Interviewer: The target is a methyltransferase family protein from Actinomycetes, possibly a single domain of it: MSTPQTVQHYTARADEYAHHLGSLEATHPADRELIGRWASGVGGRIIDLGCGPGHWAAFLHQQGASVRGIDPVERFIDIAQRAHPEVEYDVGSVMELADGAANGIMAWYSLIHLEPTEMEPALRRCRSALVPGGSLLIGFFDGPAVEAFDHAVTTAHFWPVHELSALLETVGFSILETVQRHDEGSRPHAAIIAALP

The starting nanobody, numbered sequentially along its chain, is: QVQLQESGGGLVQAGGSLRLSCAASGRIPDNYFVGWFRQAPGTEREFVAAILRSNGKTYYADSVKGRFTISIDKAKNTVYLQMNSLKPEDTAVYYCAALDGSYSYGLPDYWGQGTQVTVSS

Designer: The structures and outcomes here are computed by a model, and though plausible, none has been measured.

Interviewer: What does S102R+Y105G+L107M do in the binder's CDR3?

Designer: It ranks lower than the start, and the model cannot place it reliably. Originally, Ser102 hydrogen-bonds to target His28, Trp56 and Trp108, Tyr105 to target Asp71, and Leu107 touches target Tyr10 and His151. Any of the changes could be responsible.

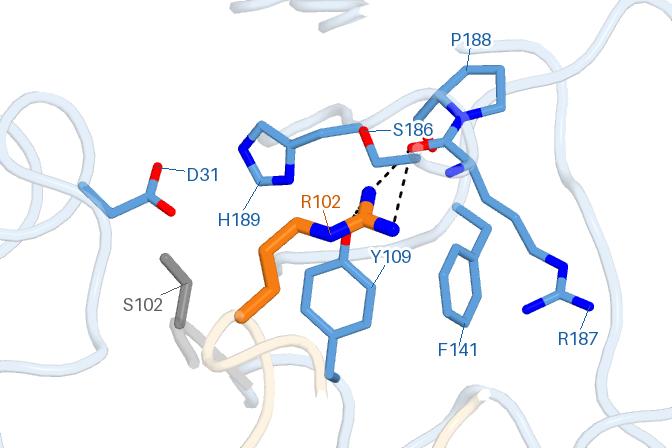
S102R near target Asp31, Tyr109 and Phe141, with the old side chain gray, the new one orange and target residues blue. In every panel, a dashed line is a polar contact in that particular model; the description keeps to bonds found in a majority of the models.

Interviewer: And Y103R+P108R+Y110F, in the same loop?

Designer: Binding is predicted to weaken greatly. Tyr103 lay against target Tyr109 and Phe141, Pro108 against target Tyr17 and Ala152, and Tyr110 hydrogen-bonded to target Gly185. With no dependable pose, I cannot separate the effects.

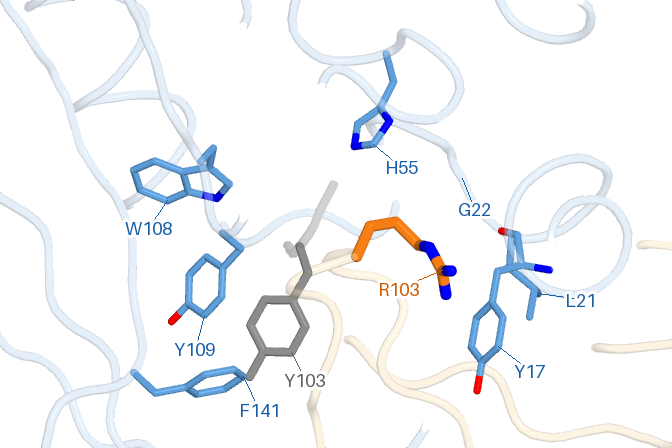
Y103R with target Trp108, Tyr109 and Phe141.

Interviewer: What about L99Y+L107F+P108A?

Designer: That ranks far lower too, and its placement is uncertain. Leu99 only grazed target Tyr17 and Leu21. Larger rings at binder positions 99 and 107 may crowd the loop, while alanine gives up proline's rigidity.

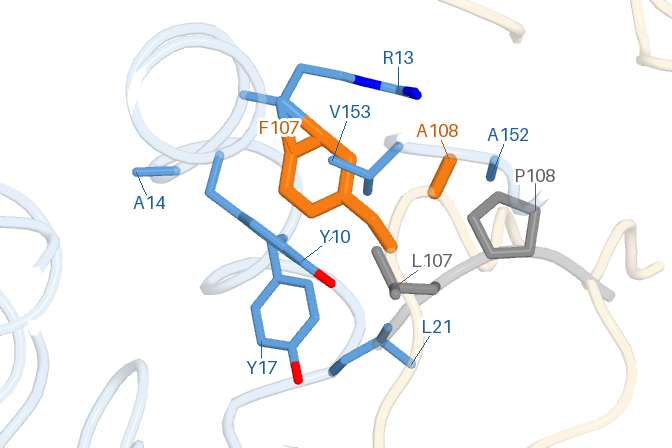
L107F and P108A with target Tyr10, Tyr17 and Ala152.

Interviewer: Suppose P108K is the only change.

Designer: It is predicted to diminish binding. No clear pose emerges, but a charged lysine plausibly suits proline's spot beside target Tyr17 and Ala152 poorly.

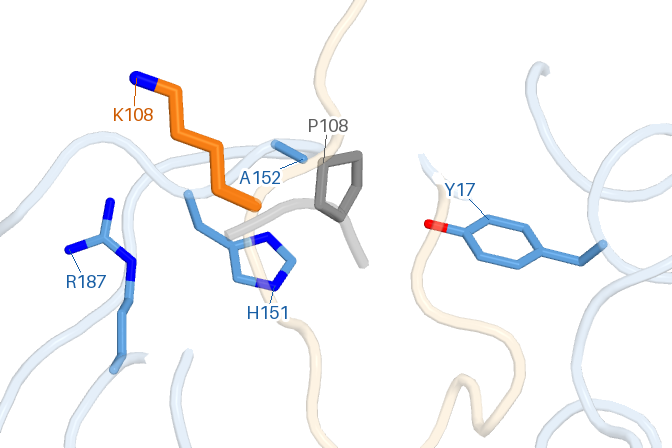
P108K with target Tyr17, His151 and Ala152.

Interviewer: How does Y105W fare?

Designer: The ranking is essentially unchanged, so the start remains the best design so far. Tryptophan keeps target Gly52 and Phe76, trading target Tyr10 and the Asp71 hydrogen bond for Pro53 and His55. The extra ring surface may offset the lost bond.

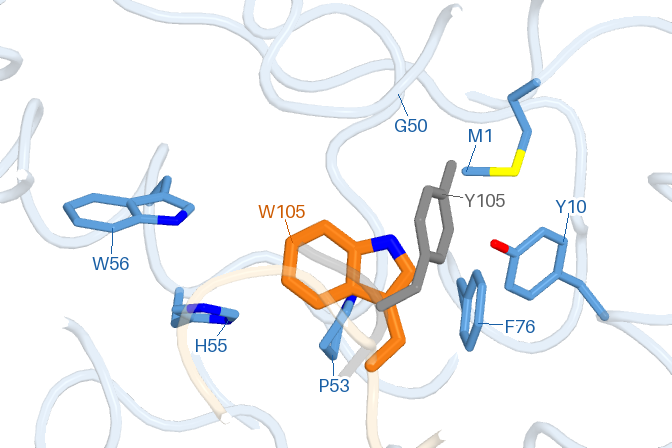
Y105W with target Pro53, His55 and Phe76.

Interviewer: And P108I?

Designer: This ranks higher and becomes the best design so far. Isoleucine leaves target Tyr17, stays against Ala152, and forms a backbone hydrogen bond to His151. Binder Leu107 gains target Tyr109 and Ile112, and binder Leu99 settles against target Leu21, suggesting the loop seats better.

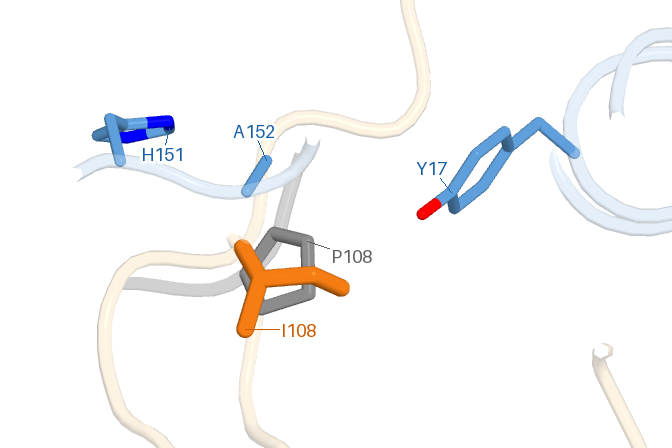
P108I with target Tyr17, His151 and Ala152.

Interviewer: With Ile108 in place, what comes of Y32F+Y103N+Y105E?

Designer: Predicted binding weakens sharply. In CDR1, Phe32 lacks the hydroxyl that bonded to target Arg187's backbone. Asn103 loses target Phe141 and scarcely reaches Tyr109. Glu105 replaces a well-nestled ring with a negative charge near target Asp71. All could contribute.

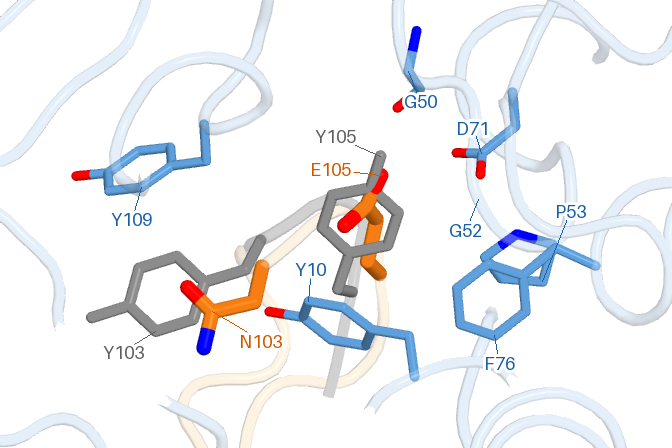
Y105E and Y103N with target Tyr10, Asp71 and Tyr109.

Interviewer: Next, L52M+G106D+Y110F?

Designer: It ranks much lower, with no trustworthy pose. CDR2's Leu52 rested on target Glu25 and Ala26, and Gly106 brushed target Tyr17, where a charge may be unwelcome. Phe110 also lacks the hydroxyl for bonding to target Gly185.

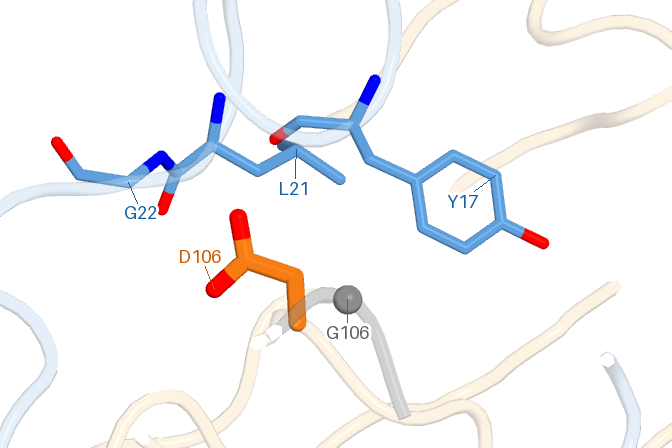
G106D with target Tyr17, Leu21 and Gly22.

Interviewer: What if D109E lengthens that CDR3 acid?

Designer: The variant ranks lower. Glutamate keeps the salt bridge to target Arg187 but loses the backbone hydrogen bond to it, and binder Ser102 lets go of target Asp31. Charge alone apparently isn't enough.

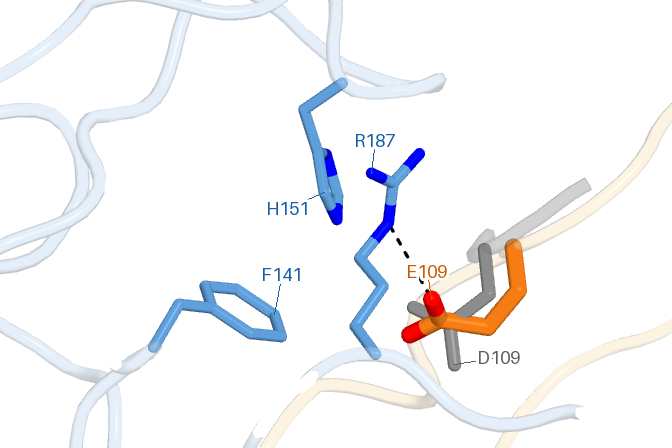
D109E with target Phe141, His151 and Arg187.

Interviewer: What does P29E do in CDR1?

Designer: It is predicted to diminish binding substantially. Proline lay against target Gly185 and Ser186. Glutamate instead sits by target Asp183, where like charges probably repel, and binder Asn31 loses target His28.

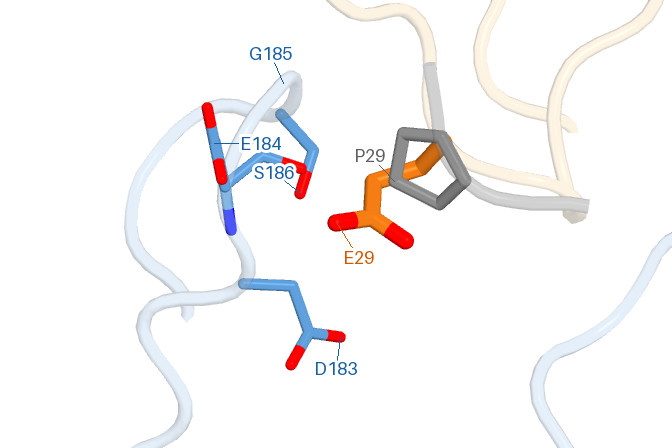
P29E with target Asp183, Glu184, Gly185 and Ser186.

Interviewer: And D109N?

Designer: Weaker binding is predicted. Neutral asparagine still touches target Arg187, but without the salt bridge or backbone hydrogen bond, and binder Ile108 loses its bond to target His151. Aspartate's length and charge together seem to suit this spot.

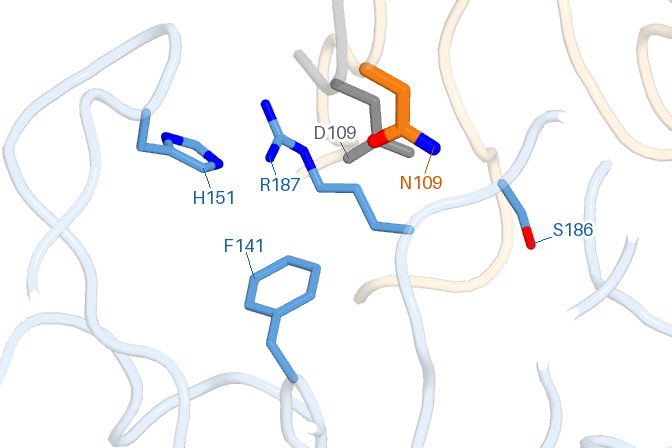
D109N with target His151, Ser186 and Arg187.

Interviewer: What about Y103R by itself?

Designer: It ranks far higher, so Arg103 joins Ile108 in the best design so far. Arginine meets the same target rings as tyrosine, Tyr109 and Phe141, possibly with cation–pi attraction. Binder Gly106 gains a backbone hydrogen bond to target Tyr10, though Leu99 and Leu107 lose contacts. These shifts don't fully explain so large a gain. The earlier variant containing Y103R evidently hid its potential.

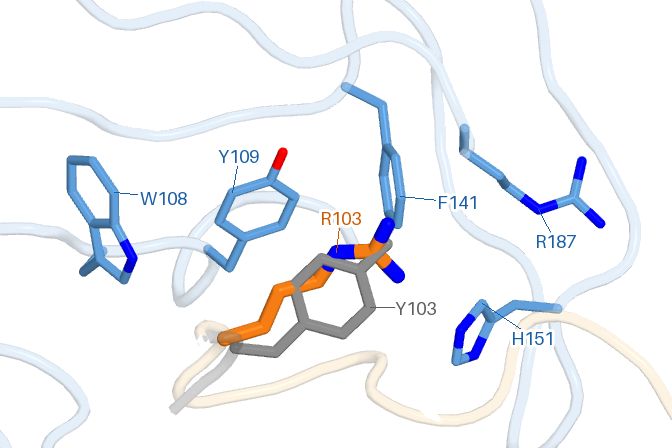
Y103R with target Tyr109, Phe141 and His151.

Interviewer: From there, L99V+R103S+G106F?

Designer: That is predicted to weaken binding greatly. Val99, like leucine, only skims target Leu21, and short Ser103 loses target Phe141. Phe106 spreads across target Tyr17, Leu21 and His55 but forfeits glycine's backbone bonds to target Tyr10 and His151. More contact need not mean a better fit.

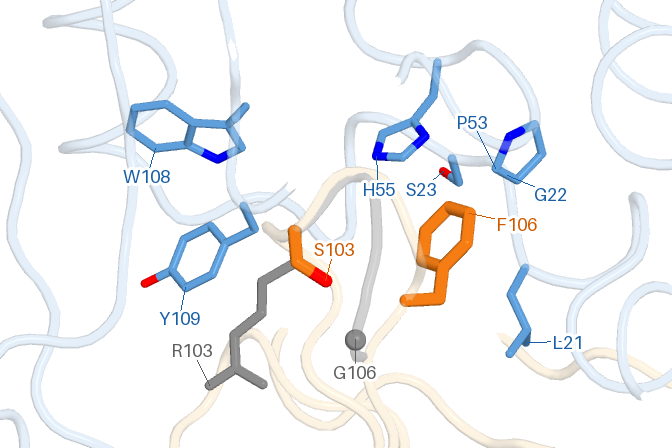
G106F and R103S with target Leu21, His55 and Tyr109, the old binder overlaid on the new pose.

Interviewer: What happens when I108P restores the original proline?

Designer: The design ranks much lower. Proline regains target Tyr17 but loses the backbone bond to His151, and binder Gly106 loses its bond to target Tyr10. In this loop, isoleucine seems to support those bonds better.

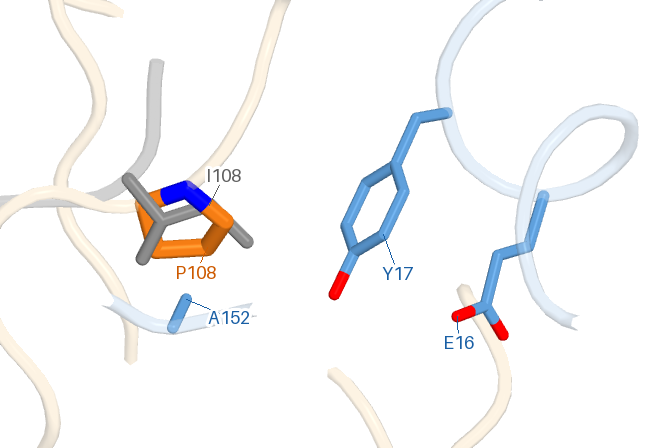
I108P with target Glu16, Tyr17 and Ala152.

Interviewer: And G106P+I108P+Y110W?

Designer: Together they are predicted to boost binding, and they are carried forward with Arg103. Pro106 exchanges glycine's hydrogen bonds for contact with target Leu21, while Pro108 now retains the backbone bond to target His151. Trp110 keeps the bond to target Gly185 and adds contact with Arg187, although binder Asp109 loses its salt bridge. No change can take sole credit, but Pro108's effect appears to depend on its neighbours.

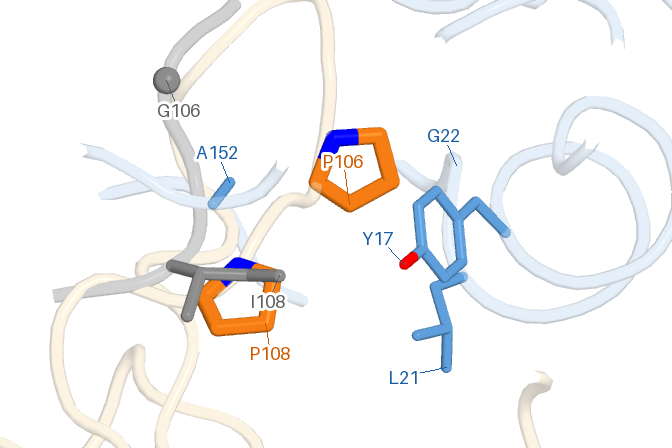
G106P and I108P with target Tyr17, Leu21 and Ala152, the old binder overlaid on the new pose.

Interviewer: How does G101Q+S102T+D109F compare with that?

Designer: It ranks far lower and cannot be positioned with confidence. Gly101 lightly touched target Ala26 and Thr27, Ser102 bonded to target His28 and Asp31, and Asp109 to target His151 and Arg187. Added bulk could disturb any of these sites.

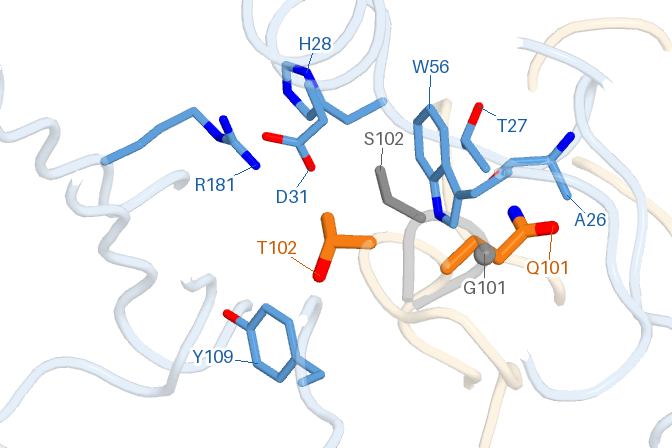
S102T and G101Q with target Thr27, His28 and Asp31.

Interviewer: What about R53W in CDR2?

Designer: Predicted binding stays about level, and the change isn't kept. Neither side chain contacts the target consistently. Binder Tyr59 loses its hydrogen bond to target Glu25, at no evident cost.

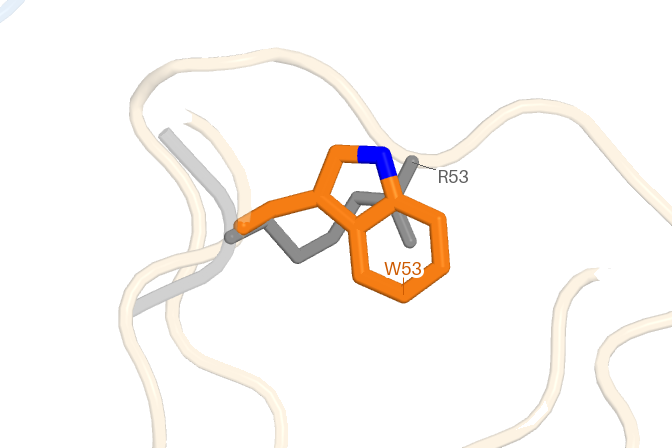
R53W, with no target residue close enough to draw.

Interviewer: And S102I?

Designer: A large weakening of binding is predicted. Isoleucine touches target His28, Tyr109 and His189 and keeps the backbone bond to Trp108, but the bonds to target His28, Asp31 and Trp56 disappear. Greasy bulk seems a poor substitute for serine's small hydroxyl here.

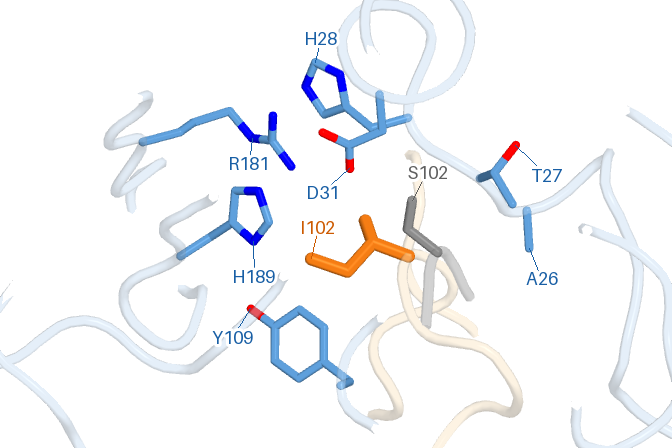
S102I with target His28, Asp31, Tyr109 and His189.

Interviewer: Which design is best overall?

Designer: The one carrying Y103R+G106P+Y110W, with position 108 back at proline. It ranks far higher than the start, and its modelled interface is confident. Its sequence is: QVQLQESGGGLVQAGGSLRLSCAASGRIPDNYFVGWFRQAPGTEREFVAAILRSNGKTYYADSVKGRFTISIDKAKNTVYLQMNSLKPEDTAVYYCAALDGSRSYPLPDWWGQGTQVTVSS

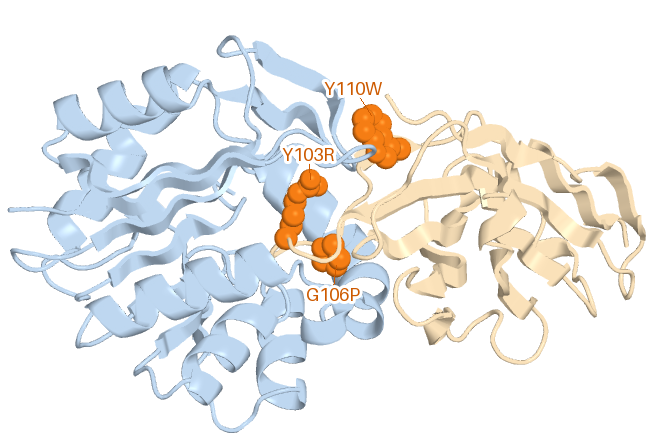
The whole final complex, with the target pale blue, the binder pale orange and side chains that differ from the start as orange spheres.

Interviewer: What does this target want from a binder?

Designer: The predictions favor a closely fitted CDR3. They prefer a small serine at 102, bonding to target His28 and Asp31, arginine at 103 against target Tyr109 and Phe141, and an aromatic at 105 beside target Gly52 and Phe76. At 109, aspartate beats glutamate or asparagine beside target Arg187. At 108, what seems to matter is a backbone bond to target His151, achieved by isoleucine, or by proline accompanied by Pro106 and Trp110.

Outside CDR3, Pro29 suits the target loop around Gly185. Binder Phe33, Phe37, Phe47, Leu52, Lys57 and Tyr59 cover the target stretch from Glu16 to Ala26, though none is varied alone.

The predictions argue against greasy bulk at 102, lysine at 108, and acids facing target Asp183 or, less certainly, Asp71. They also show that a change's effect can reverse depending on the changes accompanying it.